Mutating a nanobody against PTS glucose transporter subunit IIA

The target was PTS glucose transporter subunit IIA from Ancrocorticia populi: MRNPPAREILNLGVFQSGEVMALTDKNNDPQAGEPANTIEVASPLAGKVIPLAEIPDGDFSSGGLGAGVGIDPTSRTVVAPDDGEVLLAFPTGHGVGLRLDSGVELLIHVGIDTINMQGKGFTIAVAQGERVSAGQTLITFDTQAIVGAGFSPITPITITNQAQFVGVEQAAAGEVAQGEGLLRVTPRA

The starting binder was this nanobody (both chains are numbered sequentially): QVQLVESGGGLVQAGGSLRLSCAASGFIYRSDIMGWYRQAPGKEREFVAAISLLTDITYYADSVKGRFTISRDNAKNTVYLQMNSLKPEDTAVYYCAVRRLRPRRDERRRMYWGQGTQVTVSS

The predicted pose of the binder on its target:
Amino acid sequence: MRNPPAREILNLGVFQSGEVMALTDKNNDPQAGEPANTIEVASPLAGKVIPLAEIPDGDFSSGGLGAGVGIDPTSRTVVAPDDGEVLLAFPTGHGVGLRLDSGVELLIHVGIDTINMQGKGFTIAVAQGERVSAGQTLITFDTQAIVGAGFSPITPITITNQAQFVGVEQAAAGEVAQGEGLLRVTPRA
Amino acid sequence: QVQLVESGGGLVQAGGSLRLSCAASGFIYRSDIMGWYRQAPGKEREFVAAISLLTDITYYADSVKGRFTISRDNAKNTVYLQMNSLKPEDTAVYYCAVRRLRPRRDERRRMYWGQGTQVTVSS
């Protein structure tokens, strides 16, 4: 039913089984306050922050593709939040998966159902296996093309290996600038 | 089901202004996008402007940017298109549309369309 995101994401390996995310046993107590060793994940785009549950796609909003947020973009580029490696570059250019040097694996999916645009309006500047640096452009996208074709440009940003961490918290609310802290990830001790 | 009723079209001289309204009834979700499309005779329907009901972020086709402004009135479930500096090439039937994004249950994607309102810009 929800084929376009689910089909694309099934090719990503570790989190294609959503079950790891939904079924992971979290034995740890909730964190109180900020732990000393939290990882901050910077925002890959500018826009208004959308709580995960409000993302208009059930696979994302249910948490099945990881904890995170959405961004309704006011910019037209996706940049790497930190140094890392490209795990996946979607052939149609609307999404990218990264492994950041911190160990966080991040999925950035520009728009909702945008696989159905068949690459129109997207330019991906990186390939699978490529090293990237913080601030490096990964995707350029045409927001007007997305909206004009009848799709939402809301961009889920999710941590696909969250099971390896104690918790994931939203670090920004309201508007966020590209490169501003967006998510806070708590590693296991 | 969503029902959309456009109003405000008419005949105007080039350089003039019109304000279109779209009154929506039925279920409108906060995550929906409302917008305007237009179709001139013998041409494909084309995107004009849209507004996200979640964030109030607005989007415009390049051909209207700077001349048209989309806005909304939450209290009345109404979206407006202010059209300034009108040109003869703006002549078209203007359609209000709602892009229903999929909820968590098994609903399909769909666009809901109004019946359209004629805008004619004479030189």

All structures here were computed, and every verdict on binding is a prediction drawn from a modeled interface, not a measurement.

1. The first trial made L54G in the binder's CDR2, where Leu54 packed against target Ile50. The L54G variant was predicted to bind worse than the starting design, and it could not be placed on the target with confidence. Glycine has no side chain and loosens the backbone, so it probably gave up a useful hydrophobic contact.

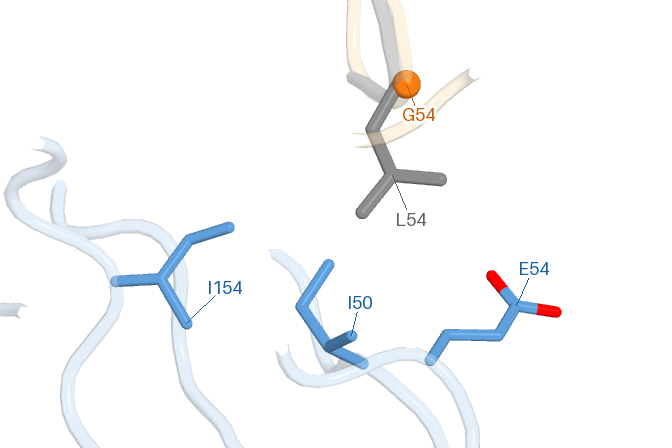
L54G laid onto the earlier pose near target Ile50, Glu54 and Ile154, with the old side chain gray, the new residue orange and target residues blue. In every panel, a dashed line is a polar contact in that particular model; the discussion ignores those that don't recur across predictions.

2. A50Y replaced the binder's Ala50, a CDR2 residue that just grazed target Val147. With tyrosine swapped in, the nanobody ended up a weaker predicted binder. No reliable pose emerged, perhaps because a site suited to a methyl group could not take a ring.

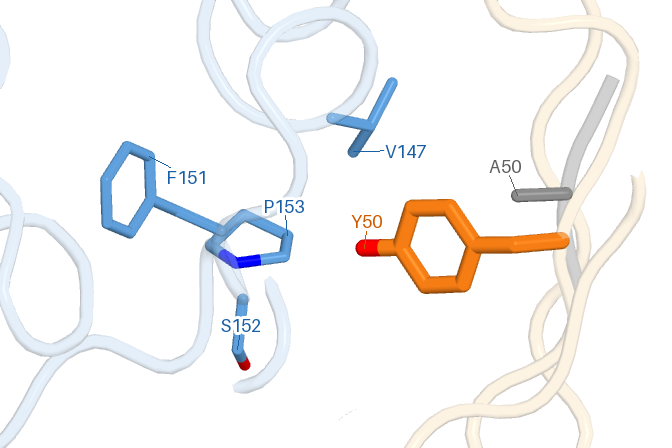
A50Y with target Val147, Phe151, Ser152 and Pro153.

3. R30A shortened Arg30 in CDR1, which had only brushed target Glu54. Binding was expected to be neither stronger nor weaker. Ala30 made no lasting contact; elsewhere, binder Arg102 gained a hydrogen bond to the backbone of target Ala53, and binder Ile57 left target Lys48. The arginine apparently contributed little, and the starting design was kept.

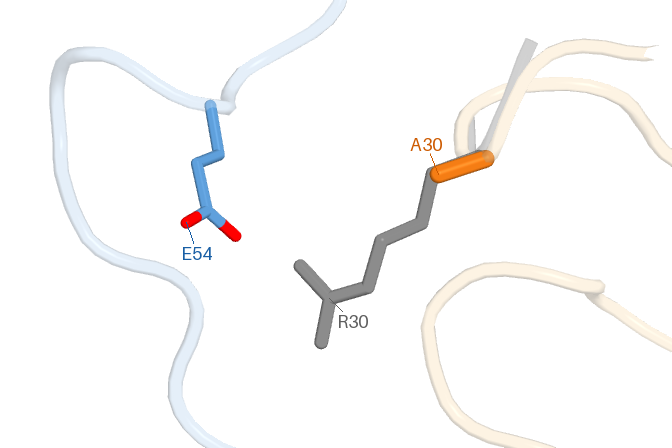
R30A beside target Glu54.

4. R104H changed Arg104 in CDR3, which had no regular contact with the target. The variant was predicted to bind about as well as the best design so far. His104 also stayed clear of the target, so there was probably little to gain or lose.

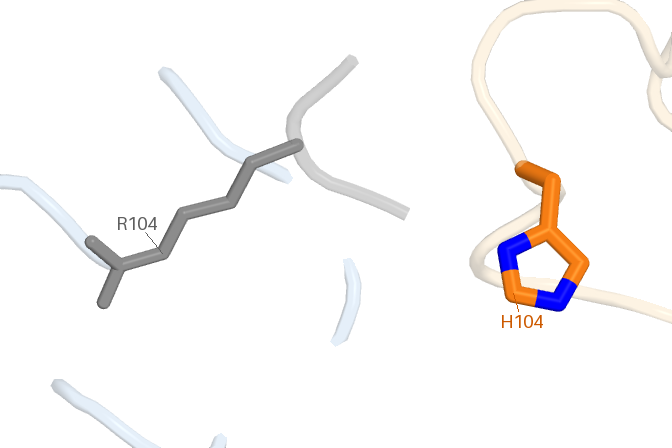
R104H, with the old binder laid onto the new pose and no target residue close enough to draw.

5. T55I altered Thr55 in CDR2, which packed on target Lys48 and Asp72, hydrogen bonded to Asp72 and shared a backbone hydrogen bond with Lys48. Swapping in isoleucine gave a weaker binder in the prediction, with no trustworthy pose. Isoleucine is branched like threonine but lacks the hydroxyl, which likely left the target's carboxylate facing hydrocarbon in place of a hydrogen bond donor.

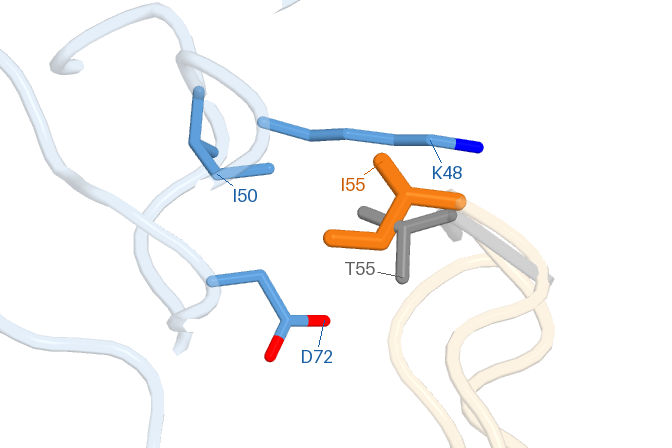
T55I laid onto the earlier pose, with target Lys48, Ile50 and Asp72.

6. R99D reversed the charge of Arg99 in CDR3, which lay against target Gly150 and hydrogen bonded to its backbone. There was reason to expect weaker binding from this mutation, and the model settled on no clear pose. Aspartate cannot donate a hydrogen bond to a backbone carbonyl, and the nearby target Asp113 may have repelled it.

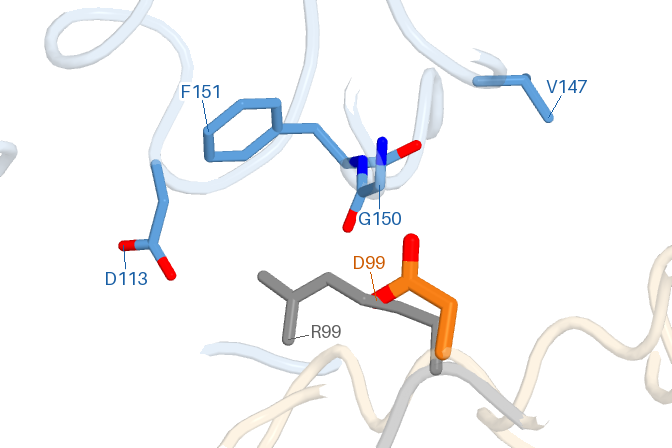
R99D laid onto the earlier pose, with target Asp113, Val147, Gly150 and Phe151.

7. R104F put an aromatic ring in place of the binder's Arg104, still without a partner on the target. The variant bound about equally, according to the prediction. Phe104 found no partner either, which suggested that this position lay outside the interface.

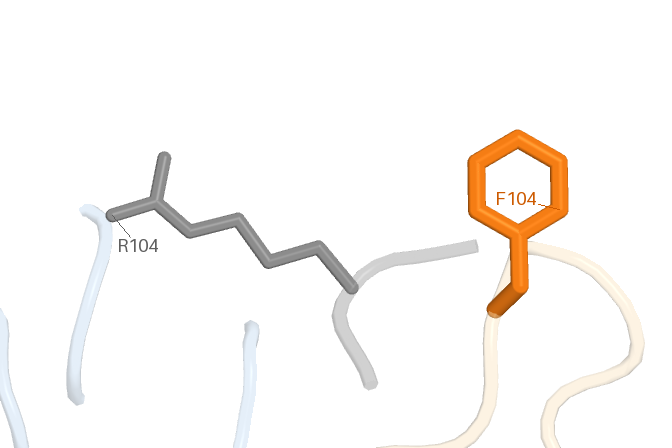
R104F, with the old binder laid onto the new pose and no target residue within drawing range.

8. L54F enlarged the binder's Leu54, the residue resting on target Ile50. With phenylalanine, the nanobody came out a weaker predicted binder, and its placement was uncertain. Since both removing and enlarging the side chain had hurt, the site seemed to call for leucine's size and shape, not simply a hydrophobic group.

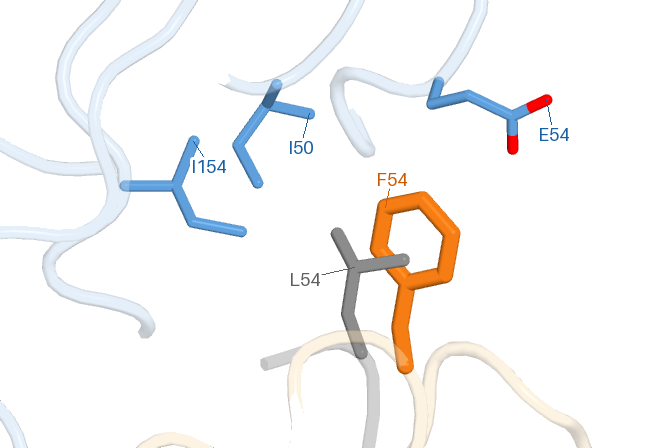
L54F among target Ile50, Glu54 and Ile154.

9. A50S added a hydroxyl to the binder's Ala50, at the edge of target Val147. The mutation was expected to weaken binding, and it produced no dependable pose. Crowding hardly explained so small a change, but serine and tyrosine both brought a polar group toward a nonpolar neighbor, which may have been the shared problem.

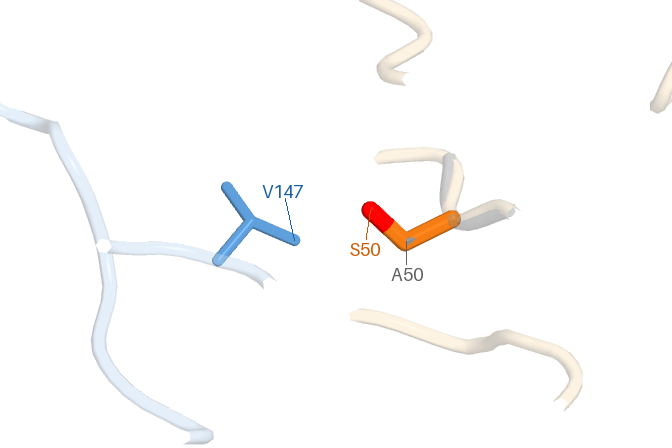
A50S laid onto the earlier pose, next to target Val147.

10. R30H returned to the binder's Arg30 and its faint contact with target Glu54. The variant was predicted to bind about equally. His30 did not engage the target, although binder Leu54 picked up packing on target Pro56. As with alanine, little seemed to depend on this side chain, and the starting design remained the best so far.

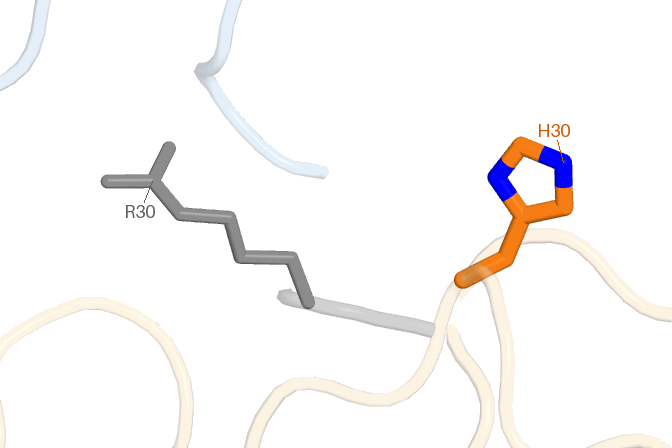
R30H, with the old binder laid onto the new pose and no target residue near enough to show.

11. L54I and T55H changed two CDR2 neighbors: Leu54, which touched target Ile50, and Thr55, which held target Lys48 and Asp72. With both swapped in, the binder ended up weaker in the prediction and had no convincing pose. Isoleucine moved the branch point and histidine replaced a small hydroxyl with a ring; either could have spoiled the fit.

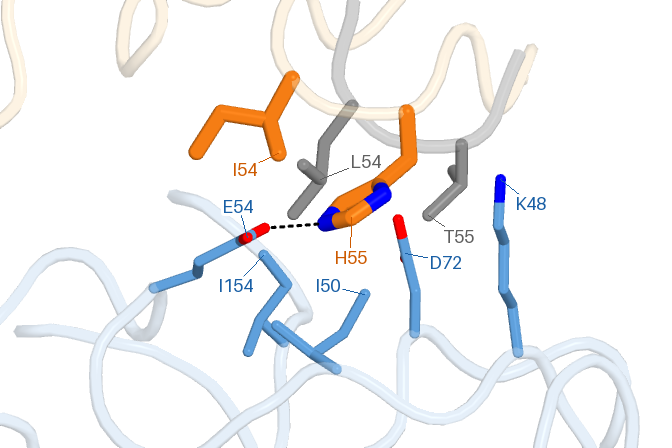
L54I and T55H with target Lys48, Ile50, Glu54, Asp72 and Ile154.

12. R99N and L101T came together in CDR3. Arg99 had packed on target Gly150 and bonded to its backbone, while Leu101 had packed on target Pro56 and Ser152. The pair was expected to make binding far stronger, and this became the best design so far. Asn99 kept both Gly150 contacts, and Thr101 kept only Ser152. Binder Arg110 took over from Arg109 in the salt bridge to target Asp113 and packed on Phe151, while binder Asp62 paired with target Arg76. Unlike aspartate, asparagine is a neutral hydrogen bond donor, and the smaller residues may have let the loop settle better. Neither mutation could be credited alone.

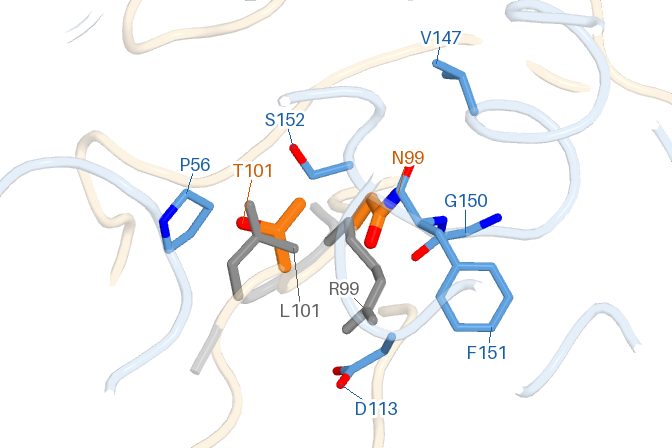
R99N and L101T with target Pro56, Asp113, Val147, Gly150, Phe151 and Ser152.

13. S31M and I33M were made in CDR1 of that new design. Ser31 had skimmed target Pro56, and Ile33 had lightly touched target Val147, Phe151, Ser152 and Pro153. The double variant was predicted to bind worse. Met31 packed on Pro56 and Met33 on Val147, so the contacts did not explain the loss. Added packing was evidently no guarantee of a better prediction.

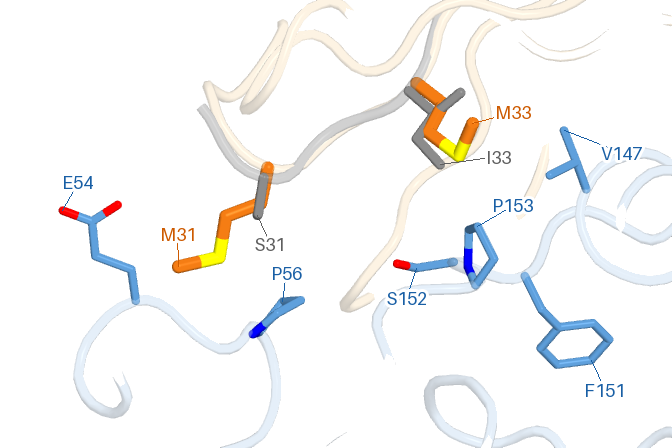
S31M and I33M with target Glu54, Pro56, Val147, Phe151, Ser152 and Pro153.

14. I57S replaced Ile57 in CDR2, which packed against target Asp72. With serine swapped in, the nanobody was a stronger predicted binder, and the mutation was carried forward with R99N and L101T. Ser57 hydrogen bonded to Asp72, and binder Pro103 gained packing on target Arg2. A hydroxyl probably suited the carboxylate better than hydrocarbon did, mirroring the result of T55I.

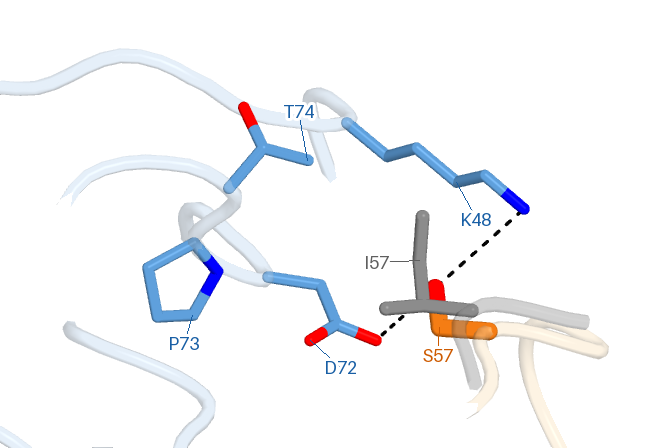
I57S with target Lys48, Asp72, Pro73 and Thr74.

15. S31V and R110F changed CDR1 and CDR3. Ser31 was only in glancing contact with target Pro56. Arg110 formed a salt bridge with target Asp113, bonded to the Gly150 backbone and packed on Gly150 and Phe151, though it sat near the like charge of target Arg2. There was reason to expect far weaker binding from this pair. Neither new residue held on to the target, and the pose shifted. Binder Arg102 took up Asp113, but other contacts went, including those of binder Asp62 with target Arg76 and binder Thr101 with target Ser152. Losing the well-connected arginine was the likelier cause, although it was not tested alone.

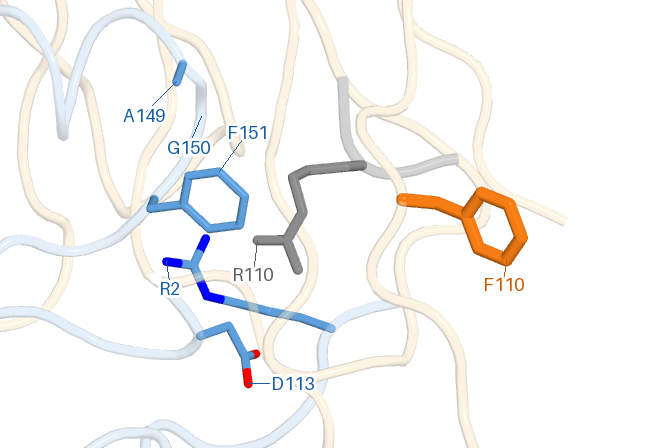
R110F with target Arg2, Asp113, Ala149, Gly150 and Phe151.

16. T101Q lengthened Thr101 in CDR3, which packed on target Ser152. The variant was predicted to bind better and became the best design so far. Gln101 packed on both Pro56 and Ser152 and hydrogen bonded to the backbone of Gly150 and Ser152. Binder Arg102 gained a backbone hydrogen bond with target Pro56 and a salt bridge with Asp57, while a few contacts, including the salt bridge to target Arg76, were lost. Glutamine seemed to combine leucine's reach with a polar tip suited to exposed backbone.

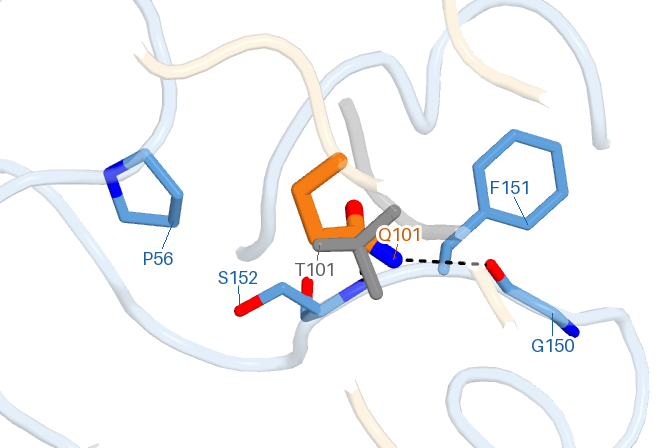
T101Q with target Pro56, Gly150, Phe151 and Ser152.

17. R109I replaced Arg109 in CDR3, which by then bonded to the backbone of target Gly150 and packed on Phe151. Swapping in isoleucine left a weaker predicted binder. Ile109 made no stable contact. Despite a few gains elsewhere, binder Gln101 lost target Pro56, and binder Arg102 lost its bonds to Pro56 and Asp57. The arginine had probably helped hold the whole loop against the target.

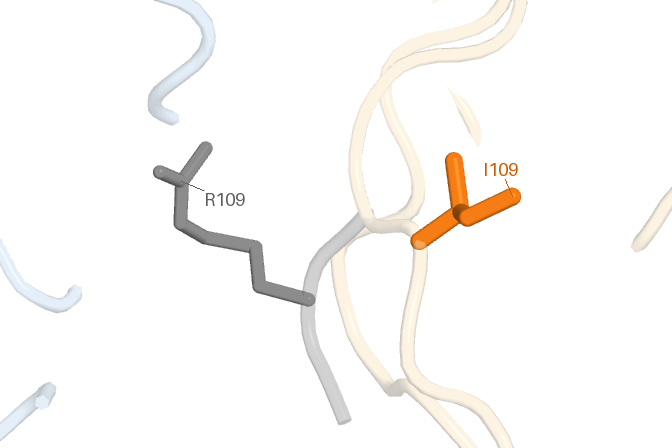
R109I, with the old binder laid onto the new pose and no target residue close enough to appear.

The best design overall came from trial 16. It carried I57S, R99N and L101Q relative to the start, had a confidently modeled interface and was predicted to bind far better: QVQLVESGGGLVQAGGSLRLSCAASGFIYRSDIMGWYRQAPGKEREFVAAISLLTDSTYYADSVKGRFTISRDNAKNTVYLQMNSLKPEDTAVYYCAVNRQRPRRDERRRMYWGQGTQVTVSS

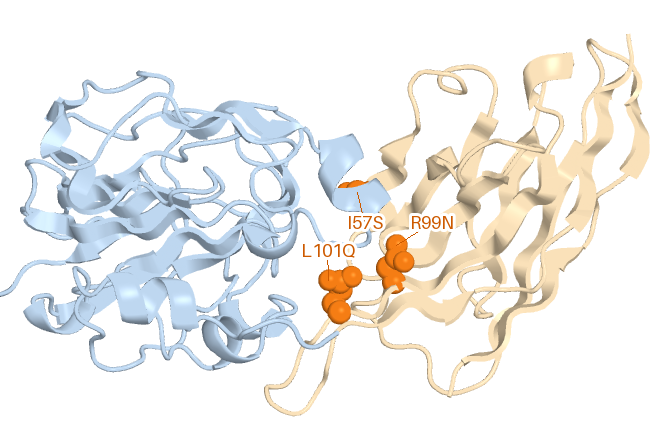
The final complex, with the target pale blue, the binder pale orange and the side chains that differ from the start as orange spheres.

The predictions favored hydroxyl groups around target Asp72, supplied by binder Thr55, Ser57 and Tyr59, with Thr55 and Ser57 also bonding to target Lys48. Isoleucine was less suitable at both 55 and 57. Nearby, Ala50 and Leu54 were best left alone. Binder Tyr37, Phe47 and Tyr59 covered the target surface around Val147 and Gly148, though none was tested by mutation.

Along target Gly150 to Ser152, the predictions favored side chains able to donate hydrogen bonds to backbone: glutamine at binder position 101 and arginine at 109, accompanied by asparagine, not aspartate, at 99. In the final model, binder Arg102 and Arg105 met the target's acidic Asp57, Asp59 and Asp113. Binder position 104 tolerated change, as did position 30 in the starting design, although Arg30 ultimately paired with target Glu54. The changes to avoid were hydrophobic replacements for the CDR3 arginines that engaged the target, clearly at 109 and probably at 110, and paired methionines at 31 and 33.